# Antibody Fv design against a DUF1289 domain-containing protein

The target was a DUF1289 domain-containing protein from Comamonadaceae.

Target sequence: MMGPKEMLAHKAGAAFAARADDEPVPSPCISVCRMTPDRSHCEGCFRTIDEIRAWSKSDASQRLVIWNALLERAGITVAVP

Starting Fv, numbered sequentially along each chain: VH: QVQLQQSGPRLVRPSQTLSLTCAISGDSVDNDFAGYSWIRQSPSRGLEWLGRTSHNAFQIDDYAVSVKSRITVNPDTSRNQFTLQLNSVTPEDTALYYCARITLDDEDFNIREFYWGQGTLVTVSS VL: QSALTQPASVSGSPGQSITISCTGTSSDVGRLDYVSWYQQHPDKAPKVLLYEVNKRASGVSSRFSGSKSGNTASLTISGLQAEDQADYHCSSYGYGGVWVFGGGTKLTVL

Predicted structure:
Amino acid sequence: MMGPKEMLAHKAGAAFAARADDEPVPSPCISVCRMTPDRSHCEGCFRTIDEIRAWSKSDASQRLVIWNALLERAGITVAVP
Amino acid sequence: QVQLQQSGPRLVRPSQTLSLTCAISGDSVDNDFAGYSWIRQSPSRGLEWLGRTSHNAFQIDDYAVSVKSRITVNPDTSRNQFTLQLNSVTPEDTALYYCARITLDDEDFNIREFYWGQGTLVTVSS
Amino acid sequence: QSALTQPASVSGSPGQSITISCTGTSSDVGRLDYVSWYQQHPDKAPKVLLYEVNKRASGVSSRFSGSKSGNTASLTISGLQAEDQADYHCSSYGYGGVWVFGGGTKLTVL
Repeated sequence: MMGPKEMLAHKAGAAFAARADDEPVPSPCISVCRMTPDRSHCEGCFRTIDEIRAWSKSDASQRLVIWNALLERAGITVAVP
Repeated sequence: QVQLQQSGPRLVRPSQTLSLTCAISGDSVDNDFAGYSWIRQSPSRGLEWLGRTSHNAFQIDDYAVSVKSRITVNPDTSRNQFTLQLNSVTPEDTALYYCARITLDDEDFNIREFYWGQGTLVTVSS
Repeated sequence: QSALTQPASVSGSPGQSITISCTGTSSDVGRLDYVSWYQQHPDKAPKVLLYEVNKRASGVSSRFSGSKSGNTASLTISGLQAEDQADYHCSSYGYGGVWVFGGGTKLTVL
């Protein structure tokens, strides 16, 4: 049972890891191009259409805002240390 | 070679809590590329996915609607295991319970390993 | 009662090809390409054969192949062998992040 959420949780680790200033925030895209039935977000990456359209123009800070929003929609939480 | 070893009771009374343990050898429970699931099998319902968890900085805890109000899955890094607790059991919870571990390749995210425990037959009966 | 429909049984002779169907809805099998197939011999845990519709798990023979059209996924076993006699299960990722299974298919090799 390995699907979109598991791939997203792993990619989130890379997105929030320390990186050099010129390293891009990794994309949450997993090549799943299907919206939910109510069209509120992508079934694969959990982004809204507006977030998908904004991604290429977003800086690192805004990309992490998008990451936090999609993780909340997916029910993916930060593990307690 | 990673292996999963299950343990737990064979008989549980109605209304009690069913507790099962899945011990991992050959790798750590907190591997960032691993996901964990519980599945049960009965003659009347076949295979039934119960829930999943992952053990990394970003955790997934999803459960089947049929058991969501009664189920908890807990990793235990100190014992290198993960557990299932199913509260308020009834005879309909009688099944062969499996734990499963999937690891992904860190480059292409294909499944590297997909292992099941040996199964634990649990009877819920007075 | 299972969310996905499989035939209860199929049979074939050694050397033949057989196909097992797994039919769901647009909310599961028809939604995404996250369908898996498992082989289960008597008194054994299931073993994954295919995932993501048509990807073979490590060590799985190329005699096992998968496809999907609309709301139906298919497992094909070519060059049928006696050790292929087992139960076969499908699973699909469904709407809401849950996983669902088919009712299983008993394959008999005659």

All structures and binding outcomes here were predictions, and none was tested by experiment.

## Design 1

The first substitutions were heavy I102M + F109L in CDR-H3 and light W99Y in CDR-L3. The starting Fv had no reliable pose, so the old contacts were unknown. The design came out ahead in the prediction and became the parent.

Heavy M102 lay against target M1, M2 and E6, and heavy L109 against target M7, H10 and K11. Light Y99 hydrogen-bonded to target E6 and the backbone of M1, M2 and G3. Flexible nonpolar side chains and a hydroxyl plausibly suited this methionine-rich terminus, though no single substitution could be credited.

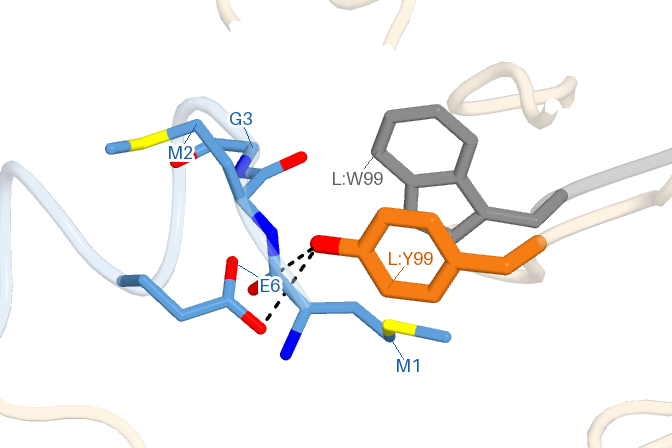
Light W99Y, with the old side chain gray, the new one orange, and target M1, M2, G3 and E6 blue. The close-ups each come from a single predicted structure, whose polar contacts are dashed; the text counts only contacts that most of the models share.

## Design 2

Heavy I60T was combined with light E52S + Y93Q. Heavy I60 had contacted target K5, E6 and A9, light E52 had grazed target M2 and M7, and light Y93 had covered target G3 and P4.

The design fell far behind in the prediction, with no dependable pose. Smaller, more polar replacements for the isoleucine and tyrosine may have removed needed packing.

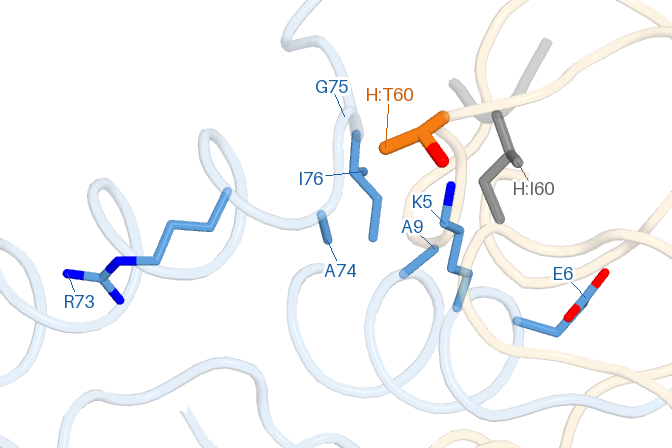
Heavy I60T overlaid on the parent's pose, near target K5, E6, A9 and I76.

## Design 3

Heavy F33R + F114L and light Y51E replaced aromatic rings that had rested on target H10, M1 and M2, respectively.

The set was predicted to destabilize the complex severely, and the Fv could not be placed reliably. Losing rings and adding charges near a largely nonpolar surface was a likely cause.

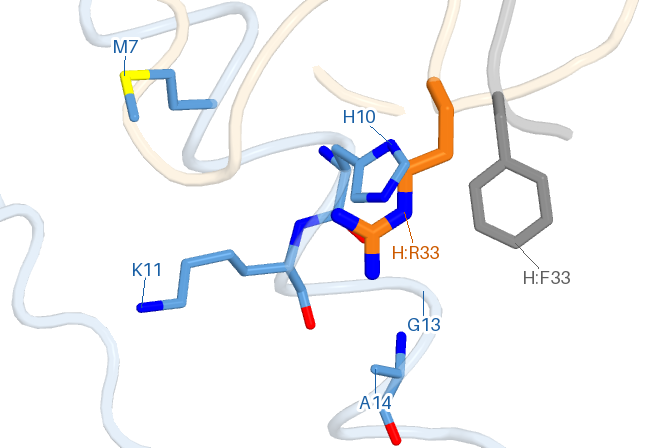
Heavy F33R overlaid on the parent's pose, near target M7, H10 and K11.

## Design 4

Light G97S changed a CDR-L3 glycine that had no lasting target contact. It was predicted to stabilize the complex and was carried forward.

The serine brushed target K5, while light Y93 lost target G3. A small polar group near the lysine, or a less flexible loop, may have helped.

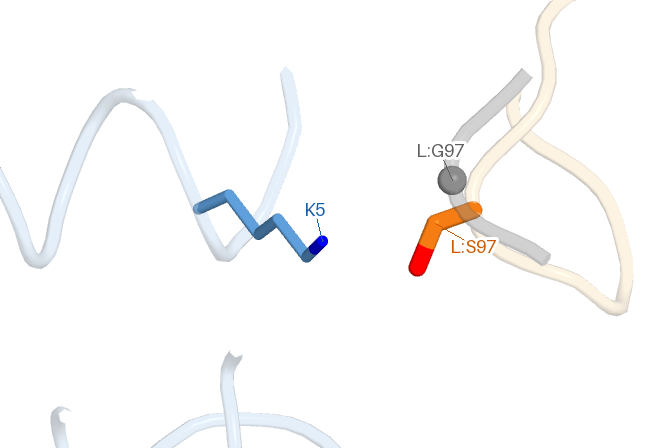
Light G97S beside target K5.

## Design 5

Heavy N31K altered a CDR-H1 residue that had made no consistent contact with the target. The design came out ahead in the prediction and became the parent.

The lysine made no steady contact either. Elsewhere, the light G30 backbone gained a hydrogen bond to target R34, and light Y99 lost its bond to target G3. These shifts did not clearly explain the gain.

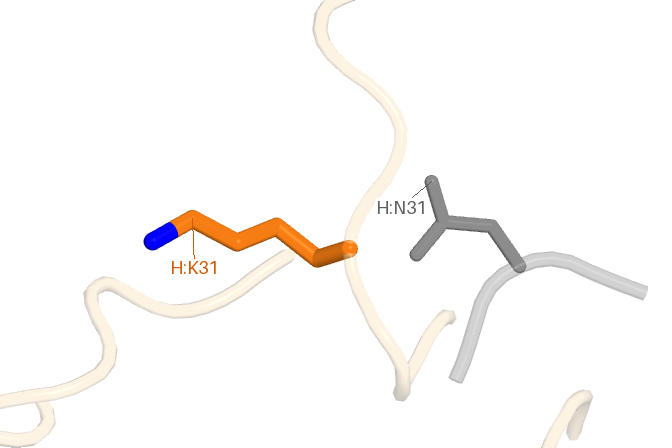
Heavy N31K, with the earlier Fv overlaid on the new pose and no target residue close enough to draw.

## Design 6

This design carried light R31Y + S97N. Light R31 had formed a salt bridge with target E43 and a backbone hydrogen bond to target R34, while light S97 by now hydrogen-bonded to target K5. The prediction was essentially unchanged, and the parent stayed.

Light Y31 kept the backbone bond and hydrogen-bonded to target E43, whereas light N97 touched target K5 without bonding. The substitutions may have been neutral or may have offset each other.

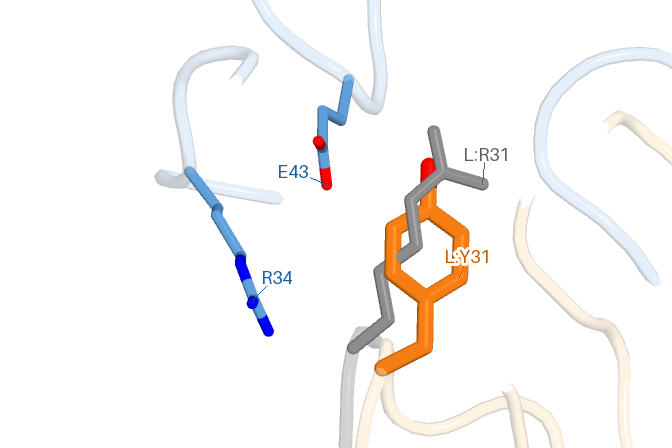
Light R31Y with target R34 and E43.

## Design 7

In heavy R52Q + D105R, the original arginine had formed a salt bridge with target E6 while close to the like-charged K5, and the aspartate had skimmed target H10. The design came out behind in the prediction.

Heavy Q52 hydrogen-bonded to target E6 and the M1 backbone, heavy R105 found no steady partner, and heavy I111 and F114 lost their methionine contacts. Giving up the salt bridge may have cost more than easing the repulsion returned.

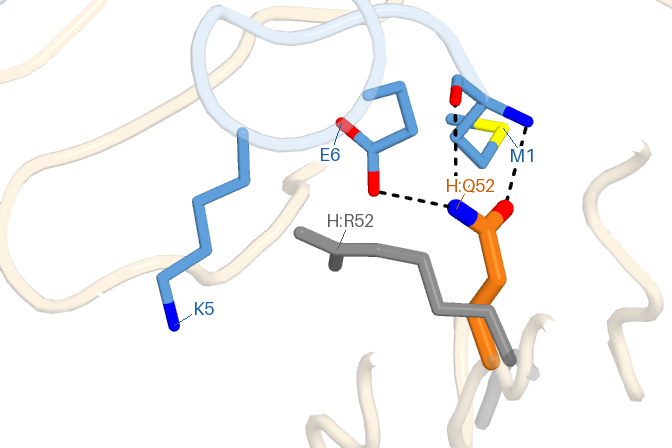
Heavy R52Q with target M1, K5 and E6.

## Design 8

Light Y93N replaced the CDR-L3 ring lying against target P4. This substitution alone was predicted to destabilize the complex greatly.

The asparagine only grazed target M2, G3 and P4. Heavy F33 also lost target E6 and A9, and light G30 its bond to target R34. Aromatic rings stack well on proline, and this pairing probably steadied the wider interface.

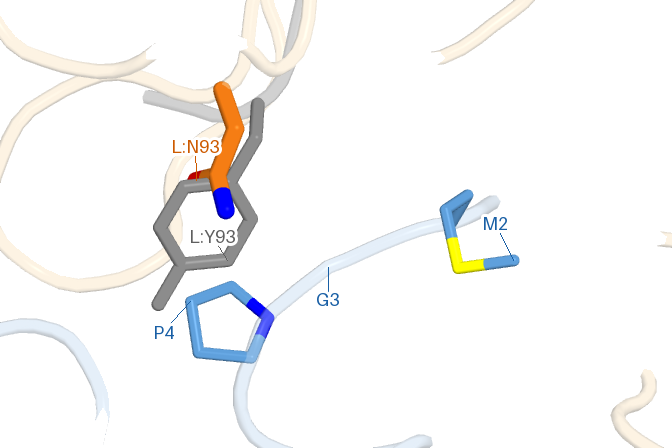
Light Y93N with target M2, G3 and P4.

## Design 9

Heavy A57G was paired with light R31Y. Heavy A57, in CDR-H2, had bonded backbone to backbone with target A79, and light R31 had engaged target R34 and E43. The pair was predicted to stabilize the complex, and both were kept.

Heavy G57 preserved the backbone bond, light Y31 again traded the salt bridge for a hydrogen bond, and heavy I60 reached target I76. Glycine may have let the loop settle, but neither substitution was tested alone.

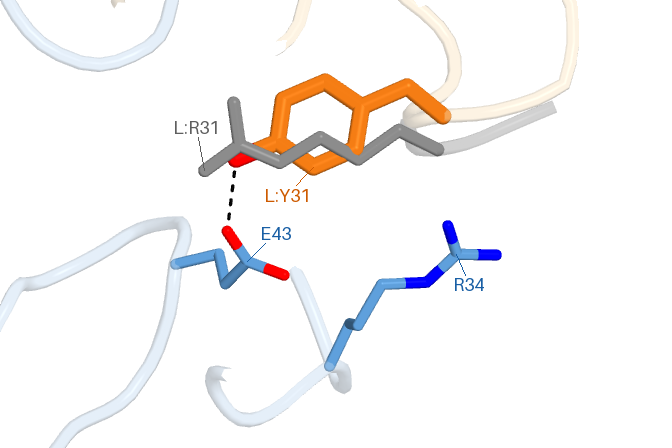
Light R31Y beside target R34 and E43.

## Design 10

Light G30K added a side chain where the CDR-L1 backbone had hydrogen-bonded to target R34. It came out far behind in the prediction.

The lysine held no contact, and heavy F33 and I60 both lost target E6. The loop may have needed glycine's backbone freedom, or target R34 may have repelled the new charge.

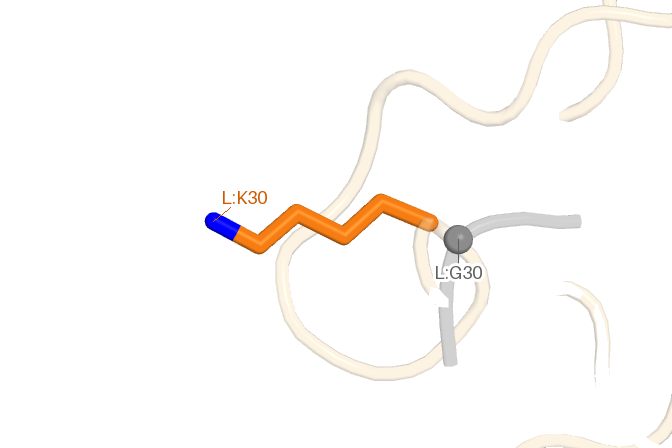
Light G30K, with no target residue near enough to draw.

## Design 11

Heavy M102V + L109F changed the methionine touching target M1, M2 and E6 and the leucine touching target M7, H10 and K11. Together they were predicted to destabilize the complex.

Heavy V102 scarcely reached target M1 and M2, and the restored heavy F109 missed target M7. Valine was perhaps too short and the ring too rigid, though their effects were not separated.

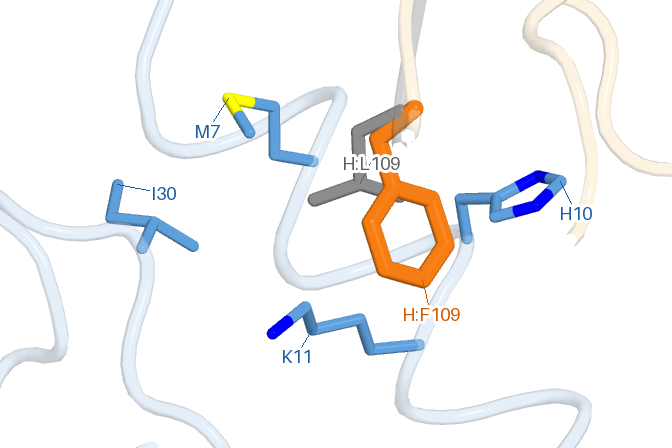
Heavy L109F with target M7, H10, K11 and I30.

## Design 12

Heavy G57Q replaced the glycine whose backbone paired with target A79. The design came out level in the prediction, and the parent was retained.

The pairing persisted, although heavy N56 lost its bond to the target A9 backbone. Alanine, glycine and glutamine all supported the pairing, suggesting that it depended little on the side chain.

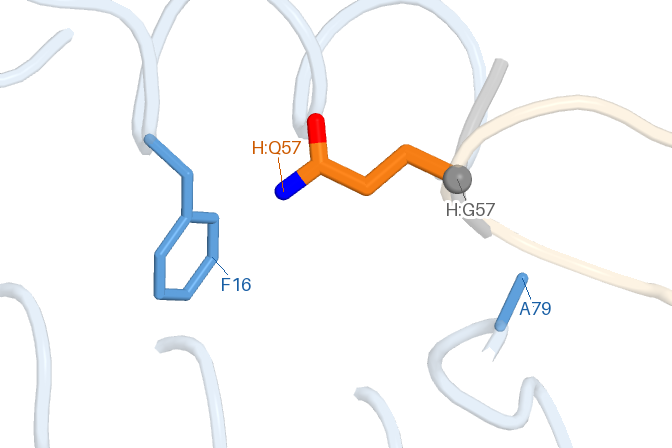
Heavy G57Q with target F16 and A79.

## Design 13

Heavy D106N + I111W altered a CDR-H3 aspartate hydrogen-bonded to target H10 and an isoleucine resting on target M2. A large destabilization was predicted.

Heavy N106 kept the bond and heavy W111 touched target M2 and E6, but heavy L104 lost target M2, and heavy L109 lost target M7 and K11. The bulky tryptophan may have displaced its neighbors, although the lost charge could also have mattered.

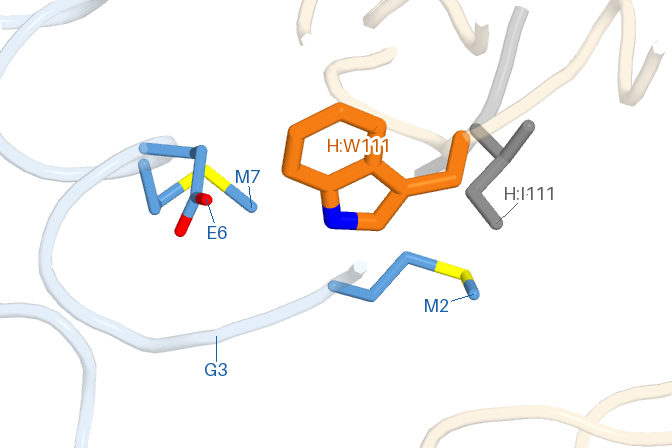
Heavy I111W with target M2, G3, E6 and M7.

## Design 14

Heavy M102L came with light E52W. The methionine had contacted target M1, M2 and E6, and the glutamate had lightly touched target M2 and M7. Predicted stability hardly moved, so the parent stayed.

Heavy L102 kept target M1 and E6, while light W52 settled against target M2 and M7. The added packing may have balanced contacts lost elsewhere.

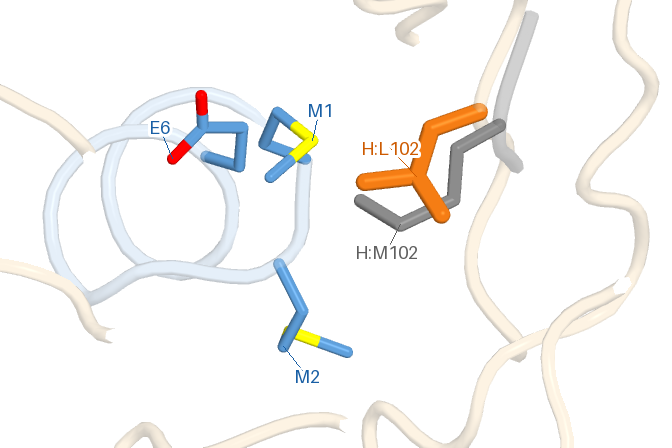
Heavy M102L with target M1, M2 and E6.

## Design 15

Heavy S54I was combined with light G30W. The serine had no persistent contact, and the glycine backbone had bonded to target R34. The design landed far behind in the prediction.

Heavy I54 met target E6, but heavy I60 lost target E6 and A9, and light W30 merely brushed target R34. As in design 10, replacing the glycine probably disturbed CDR-L1, though crowding by the isoleucine remained possible.

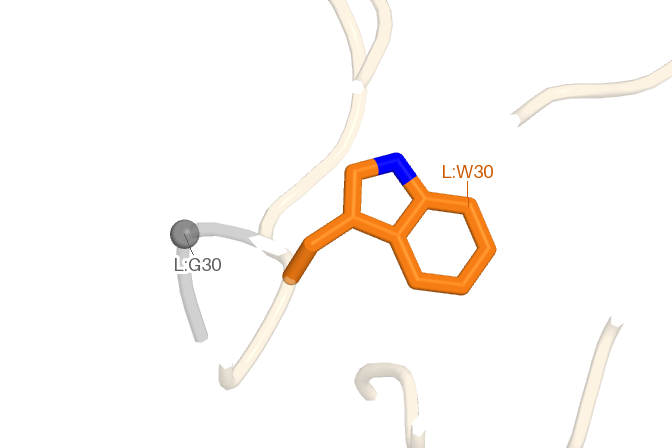
Light G30W, with the parent overlaid on the new pose and no target residue close enough to draw.

## What the predictions favored

Design 9 was the best overall, carrying heavy N31K + A57G + I102M + F109L and light R31Y + G97S + W99Y. It came out far ahead of the start in the prediction, with moderate confidence in its interface.

Final sequence: VH: QVQLQQSGPRLVRPSQTLSLTCAISGDSVDKDFAGYSWIRQSPSRGLEWLGRTSHNGFQIDDYAVSVKSRITVNPDTSRNQFTLQLNSVTPEDTALYYCARMTLDDEDLNIREFYWGQGTLVTVSS VL: QSALTQPASVSGSPGQSITISCTGTSSDVGYLDYVSWYQQHPDKAPKVLLYEVNKRASGVSSRFSGSKSGNTASLTISGLQAEDQADYHCSSYGYGSVYVFGGGTKLTVL

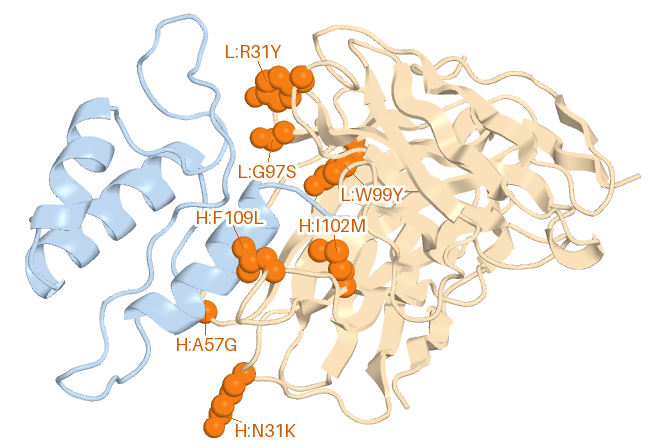
The final complex, with the target pale blue, the Fv pale orange and side chains that differ from the start as orange spheres.

The predictions favored nonpolar cover for target M1, M2 and M7, using medium-sized aliphatic side chains at heavy 102, 104, 109 and 111 alongside rings such as heavy F114 and light Y34. The clearest single-substitution evidence supported tyrosine at light 93 against target P4, glycine at light 30 beside target R34, and serine at light 97 near target K5. Lysine at heavy 31 also helped, without an evident contact.

Among polar contacts, the best model paired target E6 with heavy R52 and light Y99, target H10 with heavy D106, and target E43 with light Y31. CDR-H2 added backbone bonds to target T77 and A79, with hydrophobic heavy F58 and I60 against the target's first helix.

The predictions disfavored large side chains at light 30 and loss of the ring at light 93. Less certainly, because the substitutions came in groups, they disfavored charges in place of interface aromatics, extra bulk at heavy 111, a short side chain at heavy 102, and removal of the salt bridge to target E6.